Scientist: How does a binder grip a site made largely of greasy side chains, glycines and exposed backbone? That is the problem on the F subunit of the vacuolar H+-transporting two-sector ATPase from Methanospirillum.

The target is: MKVALLASRRMVMGFLLGGVHRGYVCEDAEASRAHLDACLKDSDIGIILVTRTVASMIPDRIHDVKSSSDLIPVISVIPDVPEPGPFCTG

The starting minibinder is: PSEFDELKEKIEAVETAEEIEEVKEELPKLRSENYEELRTNEEALRKFIDAQMAFAEKYAKIN

Predicted complex (target, then binder):
């Protein structure tokens, strides 16, 4: 099973270098929706990571997918950048 | 400490290209070994994401 990331170019490139299988650069709502739909059709992908910025561009589509009874894949909304040190979120 | 936290600390201590290549393979191994937990445990997934980001930043720095 594979992991896919929908994020900014910087984050996608970094995750691919770290061994993530699929990275989709999402610069606008149209690209984000298309990439998410492609990931949903890929039976090899069990985890789809979507950054908060990307999710904010297609919130209805994210909601619809998470509400569906399709069990594969799991969609998780993650921060766009790592936690900035010991103080957690800002 | 969790395996992801240990890996993140190891990545942050990397200073050479040889060290970063070693940790590069550890990330997919831990992901693969913990795949189902990553699907259900948000804390574990976040720690994996943090380690991935630390790797990406270190890799770009060393380049």
């Amino acid at each position: 099973m594979k992991v896919a990331l929908l994020a900014s170019r910087r984050m996608v490139m970094g995750f691919l270098l770290g061994g993530v299988h699929r990275g989709y650069v999402c610069e606008d709502a149209e690209a984000s929706r298309a990439h998410l739909d492609a990931c949903l059709k890929d039976s090899d992908i069990g985890i789809i990571l979507v950054t908060r910025t990307v999710a904010s561009m297609i919130p209805d589509r994210i909601h619809d997918v998470k509400s569906s009874s399709d069990l594969i894949p799991v969609i998780s909304v993650i921060p766009d950048v790592p936690e900035p040190g010991p103080f957690c979120t800002g | 400490p969790s395996e992801f936290d240990e890996l993140k600390e190891k990545i942050e201590a990397v200073e050479t290209a040889e060290e970063i290549e070693e940790v590069k393979e550890e990330l997919p191994k831990l992901r693969s070994e913990n795949y189902e937990e990553l699907r259900t445990n948000e804390e574990a997934l976040r720690k994996f994401i943090d380690a991935q980001m630390a790797f990406a930043e270190k890799y770009a720095k060393i380049n």

Colleague: Nonpolar surfaces generally need a close fit, and backbone needs hydrogen-bond partners. This binder meets both with its second and third helices. All structures and outcomes here are model predictions, so experiments might show something different.

Scientist: Give me a call on Lys24Arg with Asp50Phe in the binder: keep, cut, or indifferent?

Colleague: Keep; predicted binding improves, making this the current lead. Lys24 only grazes the target, whereas Arg24 hydrogen-bonds to the backbone of target Leu17. Neither residue at binder position 50 makes steady contact here. The new bond may explain the gain, but the edits aren't separated.

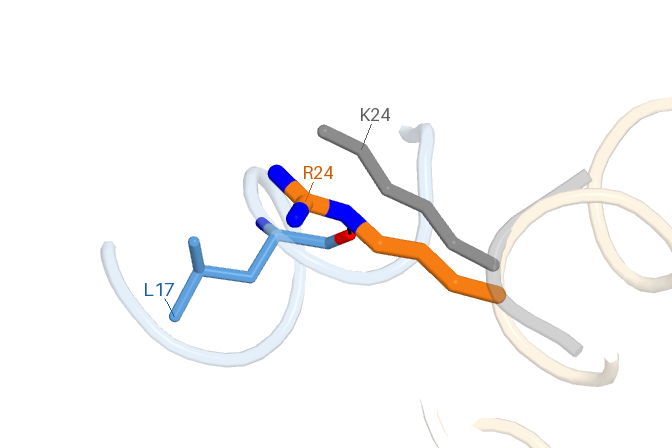
Lys24Arg beside target Leu17, with the old side chain gray, the new one orange and the target blue. The close-ups each come from a single predicted structure, whose polar contacts are dashed; the text follows the consensus of the predictions, so the two can differ.

Scientist: So if I introduce Phe55Ala and Ala56Gln, does binding go down?

Colleague: Yes, it is predicted to drop sharply. In the lead, Phe55 covers target Leu17 and Gly18, and Ala56 sits against target Gly14. The variant can't be placed reliably, so lost packing and crowding are only guesses.

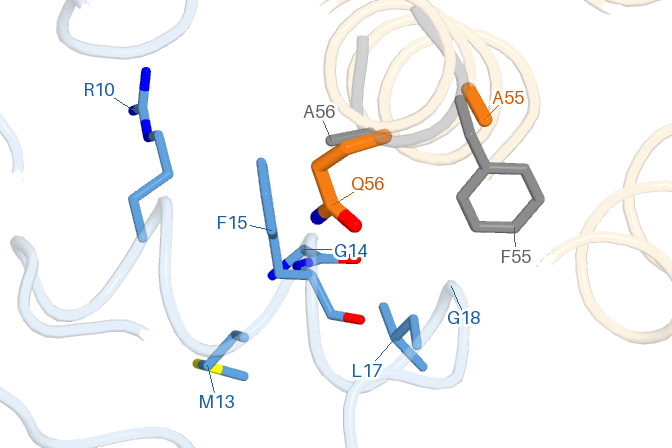
Phe55Ala and Ala56Gln laid onto the earlier pose, near target Gly14, Leu17 and Gly18.

Scientist: Is Pro28Gln with Met53Val a gain-of-affinity pair?

Colleague: No, it reduces predicted affinity. Gln28 gains firmer contact with target Gly19, and Val53 keeps methionine's partners, target Phe15 and Val81. Binder Leu27 loses its packing against target Gly18, but the contacts offer no clear explanation.

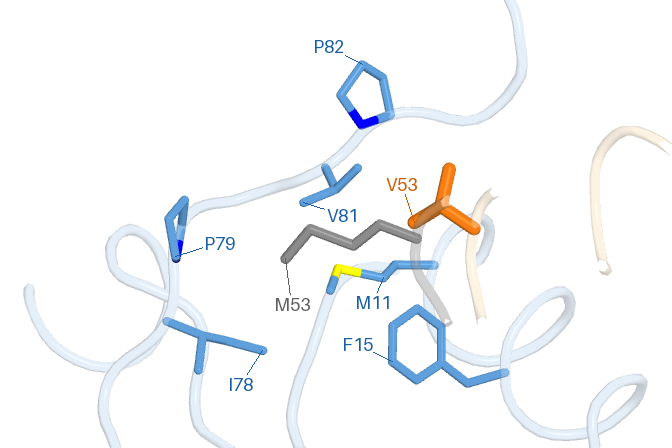
Met53Val among target Met11, Phe15, Val81 and Pro82.

Scientist: Is the design with Phe48Tyr and Ala60Glu expected to keep, gain or lose binding?

Colleague: It is expected to gain, and becomes the current lead. Neither old residue has a steady target contact. Now Tyr48 brushes target Val20, and Glu60 forms a salt bridge with target Arg10. Pairing those charges seems the likelier cause, though tyrosine may contribute.

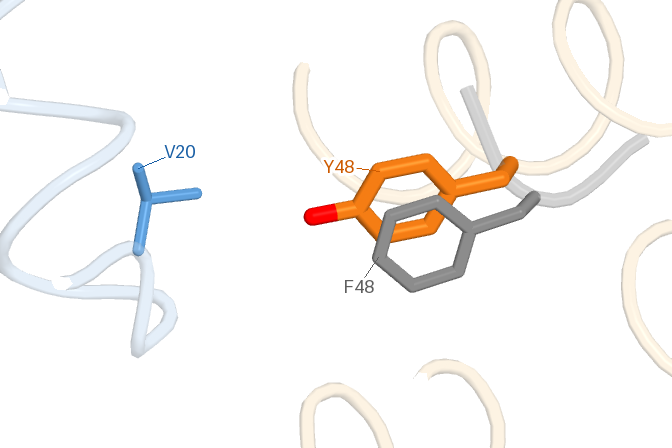
Phe48Tyr beside target Val20.

Scientist: Tell me whether Gln52Leu with Ala56Val binds better or worse than the current lead.

Colleague: Better, by prediction, so both carry forward. Leu52 gives up glutamine's hydrogen bond to the backbone of target Gly18 and nestles against target Phe15, Gly18 and Val20. Val56 rests on target Gly14, as alanine does. Glycines leave a helix face open, and these nonpolar side chains may fill that space more snugly.

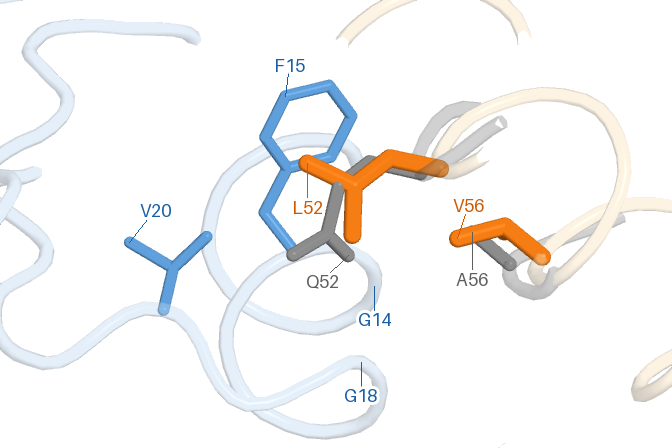
Gln52Leu and Ala56Val against target Gly14, Phe15, Gly18 and Val20.

Scientist: Your call on Leu38Pro with Phe55Gln: keep or cut?

Colleague: Cut; predicted binding is far worse. The lead's Leu38 only skims target Ile47, while Phe55 covers target Leu17 and Gly18. No trustworthy pose emerges, but proline could disrupt the helix, and glutamine is a poor substitute for a nonpolar ring.

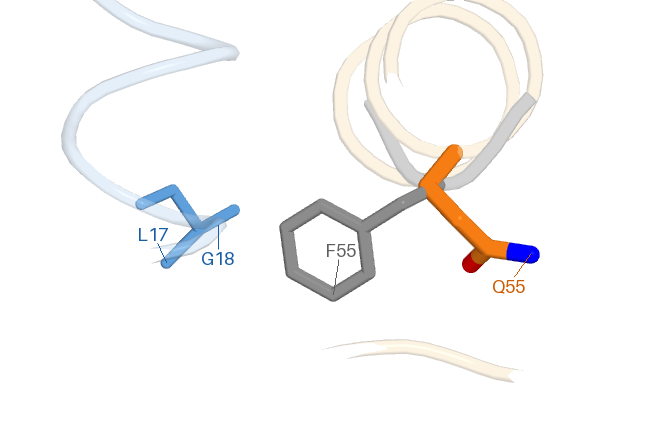
Phe55Gln with target Leu17 and Gly18.

Scientist: If I pair Phe55Gln with Pro28Phe instead, does binding go down?

Colleague: Yes, computed binding falls steeply. Phe28 reaches target Gly19 and His21, but Gln55 loses target Leu17 and scarcely meets Gly18. The new ring apparently can't compensate for the missing one.

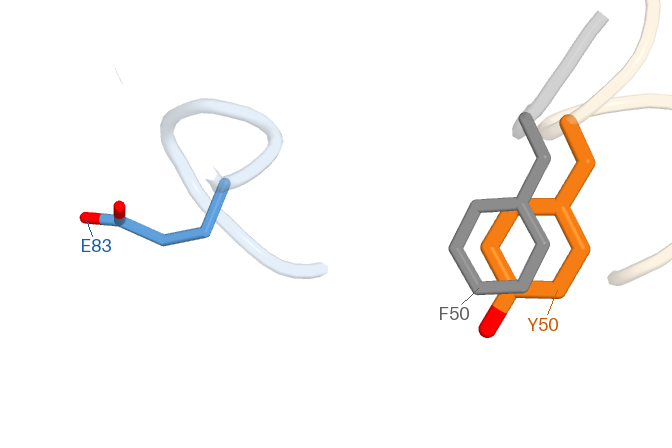
Pro28Phe near target Gly18, Gly19, Val20 and His21.

Scientist: Does Phe50Tyr with Tyr59Ile gain affinity?

Colleague: No, predicted affinity is much lower. In the current lead, Phe50 lies against target Glu83, a contact Tyr50 lacks. Ile59 only grazes target Leu17, where tyrosine packs, and binder Phe55 loses that leucine too. Uncovering it may be part of the cost.

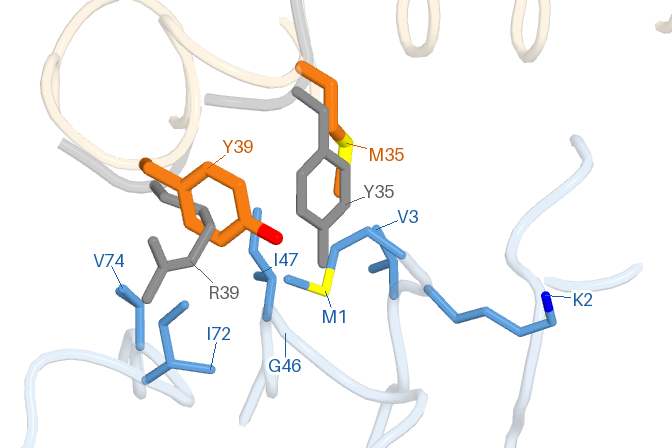
Phe50Tyr beside target Glu83.

Scientist: Should I expect Tyr35Met with Arg39Tyr to keep, gain or lose binding?

Colleague: Expect a large loss. Tyr35 hydrogen-bonds to the backbone of target Lys2, Gly46 and Ile47, and Arg39 to that of Gly46. Both replacements still touch this patch but make none of those bonds, suggesting that packing alone isn't enough.

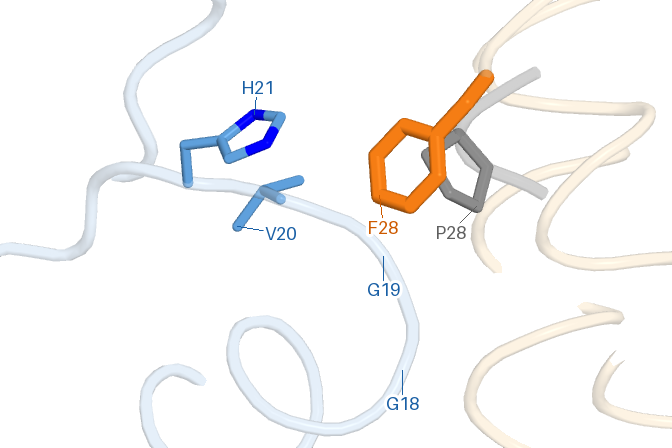
Tyr35Met and Arg39Tyr around target Met1, Lys2, Gly46 and Ile47.

Scientist: Does Leu27Met with Tyr35Pro leave binding better or worse?

Colleague: Far worse, as modelled. Met27 sits more firmly on target Gly18, but Pro35 loses tyrosine's hydrogen bonds and merely brushes target Met1. Binder Arg39 also loses its backbone bond, and proline may distort the helix carrying both.

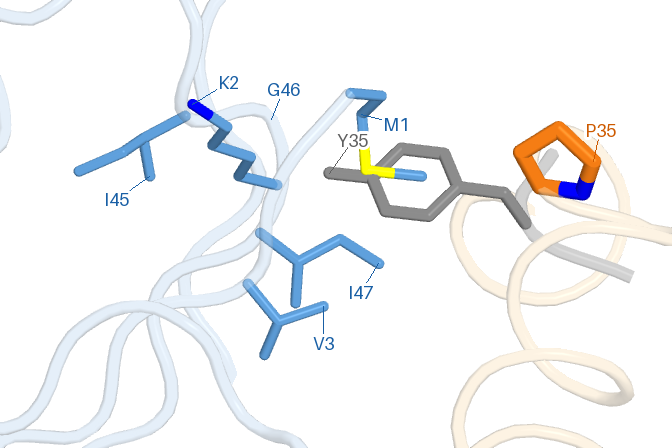
Tyr35Pro near target Met1, Lys2, Gly46 and Ile47.

Scientist: Keep, cut, or indifferent on Leu38Phe with Glu60Lys?

Colleague: Cut; predicted binding worsens greatly. Phe38, like leucine, hardly reaches target Ile47. Lys60 replaces the salt bridge with a positive charge beside target Arg10, and the pose shifts. Repulsion is a plausible cause.

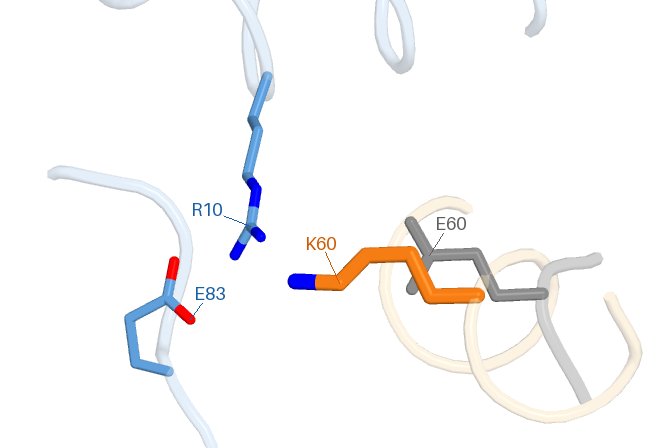
Glu60Lys with target Arg10 and Glu83.

Scientist: If I introduce Arg24Asn and Leu27Ile, does binding drop?

Colleague: Yes, substantially in the prediction. Asn24 lacks arginine's hydrogen bond to the backbone of target Leu17, probably because it is too short. Ile27 stays at the fringe of target Gly18, much like leucine.

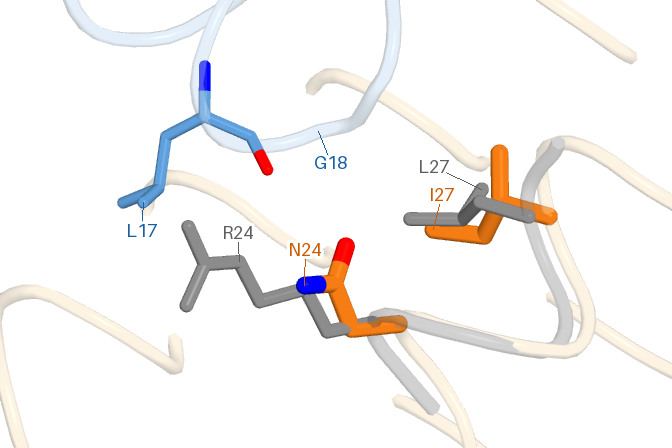
Arg24Asn and Leu27Ile near target Leu17 and Gly18.

Scientist: Is Tyr48Phe with Val56Leu a gain in affinity?

Colleague: No, computed affinity falls a long way. Phe48 loses the light touch on target Val20. Leu56 spreads beyond target Gly14 to Arg10, Met11 and Val81, while binder Arg39 loses its backbone bond. The extra bulk may disturb the fit elsewhere, so more contact needn't help.

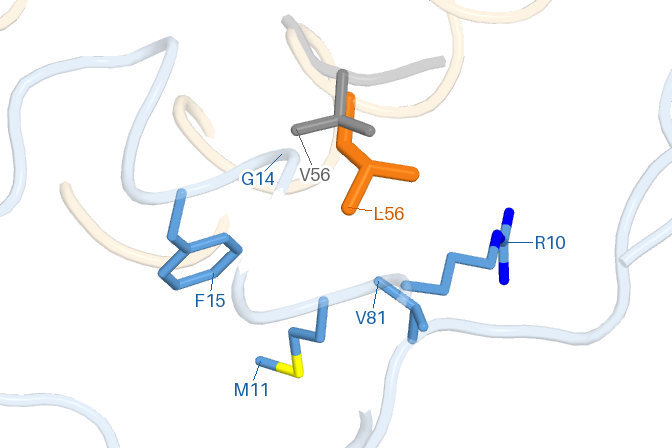
Val56Leu among target Arg10, Met11, Gly14 and Val81.

Scientist: Is Arg31Thr with Val56Ser expected to keep, gain or lose binding?

Colleague: It is expected to lose heavily. Arg31 lies against target Val3 and hydrogen-bonds to target His21 and the Gly19 backbone. Thr31 makes no lasting contact, although binder Leu30 picks up some of the packing. Ser56 still meets target Gly14, but its hydroxyl may suit that surface poorly.

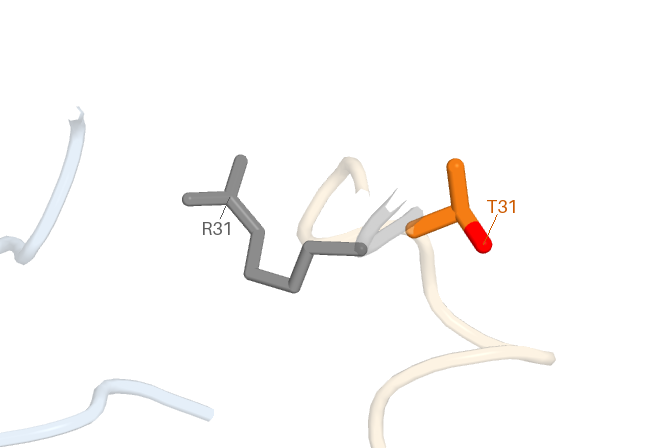
Arg31Thr, with the old binder laid onto the new pose and no target residue close enough to draw.

Scientist: Tell me whether Arg39Ile with Ile49Leu binds better or worse.

Colleague: Much worse, the model predicts. Ile39 touches target Ile47, Ile72 and Val74, but its side chain can't hydrogen-bond to target Gly46. Leucine at binder position 49 keeps target Leu49 and Ile78 but loses Phe15. Either loss could matter.

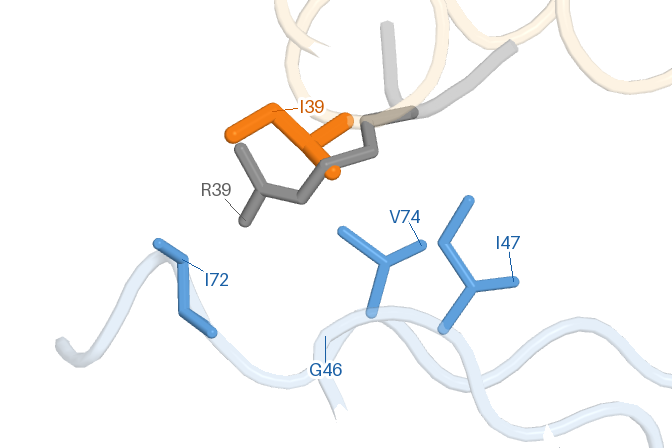
Arg39Ile among target Gly46, Ile47, Ile72 and Val74.

Scientist: Give me a call on Leu27Pro with Phe50Met.

Colleague: Cut; modelled binding is far weaker. Met50 loses target Glu83, and Pro27 meets target Leu17 in a shifted pose. Binder Arg31 and Tyr35 lose their bonds to target Gly19 and Gly46 respectively, perhaps because proline deforms their helix.

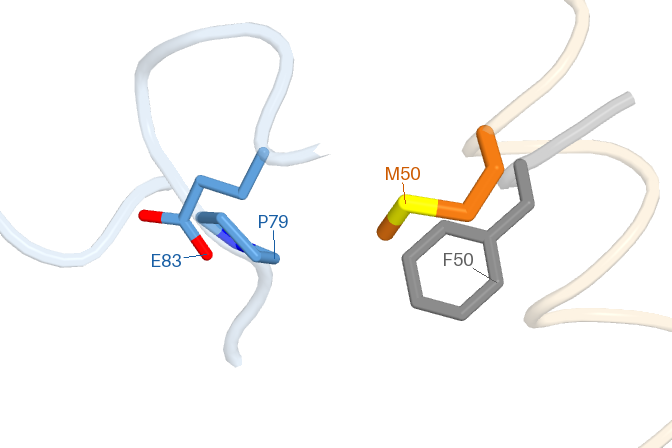
Phe50Met near target Pro79 and Glu83.

Scientist: With Tyr35Glu and Leu52Asn, does binding go down?

Colleague: Yes, a large drop is predicted. Glu35 retains only target Met1, and Asn52 only target Phe15. A carboxylate can't donate a hydrogen bond as tyrosine does, and asparagine probably covers the nonpolar patch less well than leucine.

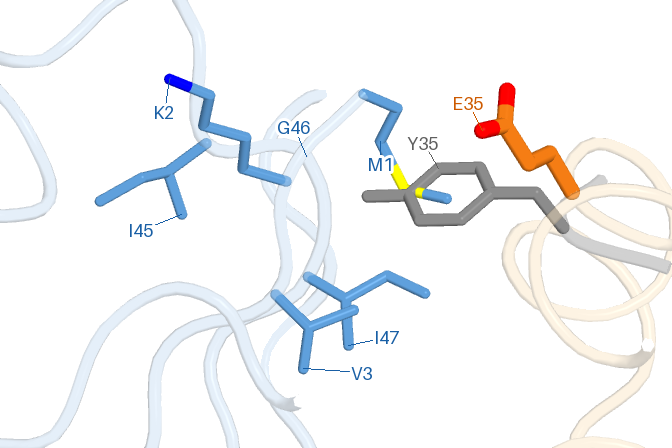
Tyr35Glu near target Met1, Lys2, Gly46 and Ile47.

Scientist: Does Arg39Ile with Phe55Trp raise affinity?

Colleague: No, it reduces predicted affinity. Ile39 again lacks the bond to target Gly46, while Trp55 preserves packing on target Leu17 and Gly18. The loss is milder than with Arg39Ile and Ile49Leu, which hints that another aromatic ring is tolerable at position 55.

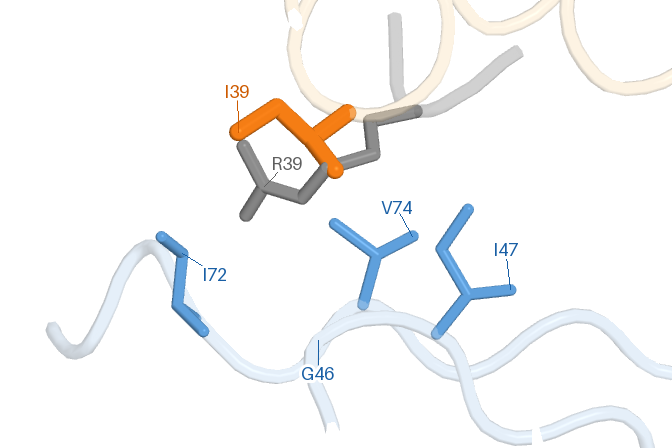
Arg39Ile beside target Gly46, Ile47, Ile72 and Val74.

Scientist: Would Tyr35Phe with Phe55Leu keep, gain or lose binding?

Colleague: It is predicted to lose a great deal. Phe35 occupies tyrosine's patch, but has no hydroxyl and makes no backbone hydrogen bonds. Leu55 loses target Leu17 and just skims Gly18. Both changes look conservative, yet each removes an interaction.

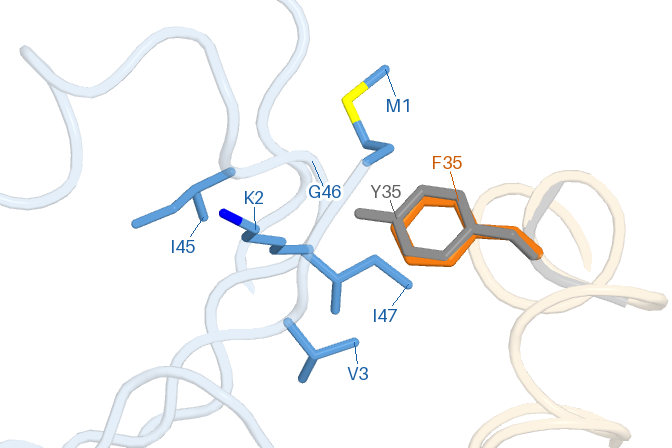
Tyr35Phe among target Met1, Lys2, Val3, Gly46 and Ile47.

Scientist: Which design is best overall?

Colleague: The one carrying Lys24Arg, Phe48Tyr, Asp50Phe, Gln52Leu, Ala56Val and Ala60Glu. Its predicted binding is far better than the starting design's, and its interface is modelled with confidence.

Its sequence is: PSEFDELKEKIEAVETAEEIEEVREELPKLRSENYEELRTNEEALRKYIFALMAFVEKYEKIN

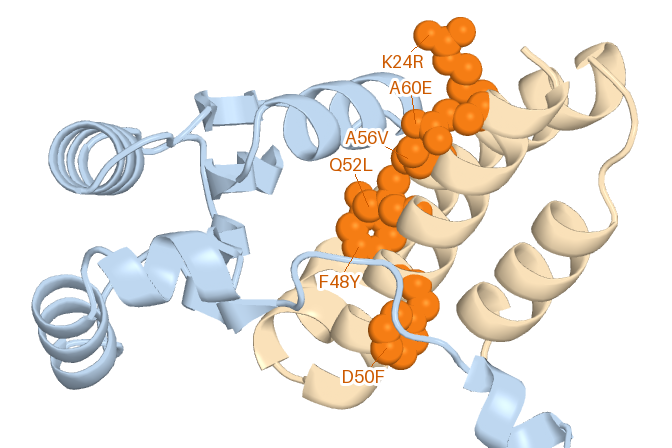
The final complex, with the target pale blue, the binder pale orange and side chains that differ from the start as orange spheres.

Scientist: So what does this target want from a binder?

Colleague: The edits come in pairs, so individual preferences are inferences. On the binder's second helix, the predictions favor long hydrogen-bond donors that reach target backbone: Arg24 to Leu17, Arg31 to Gly19, Tyr35 to Lys2, Gly46 and Ile47, and Arg39 to Gly46.

On the third helix, they favor fitted nonpolar side chains: Ile49, Leu52 and Met53 around target Phe15, compact Val56 over target Gly14, and aromatic Phe55 and Tyr59 on target Leu17. At the edges, Phe50 meets target Glu83 and acidic Glu60 pairs with target Arg10.

They disfavor new prolines in the second helix, removing its donors, losing the ring at binder position 55, bulky or polar residues at 56, and a positive charge facing target Arg10.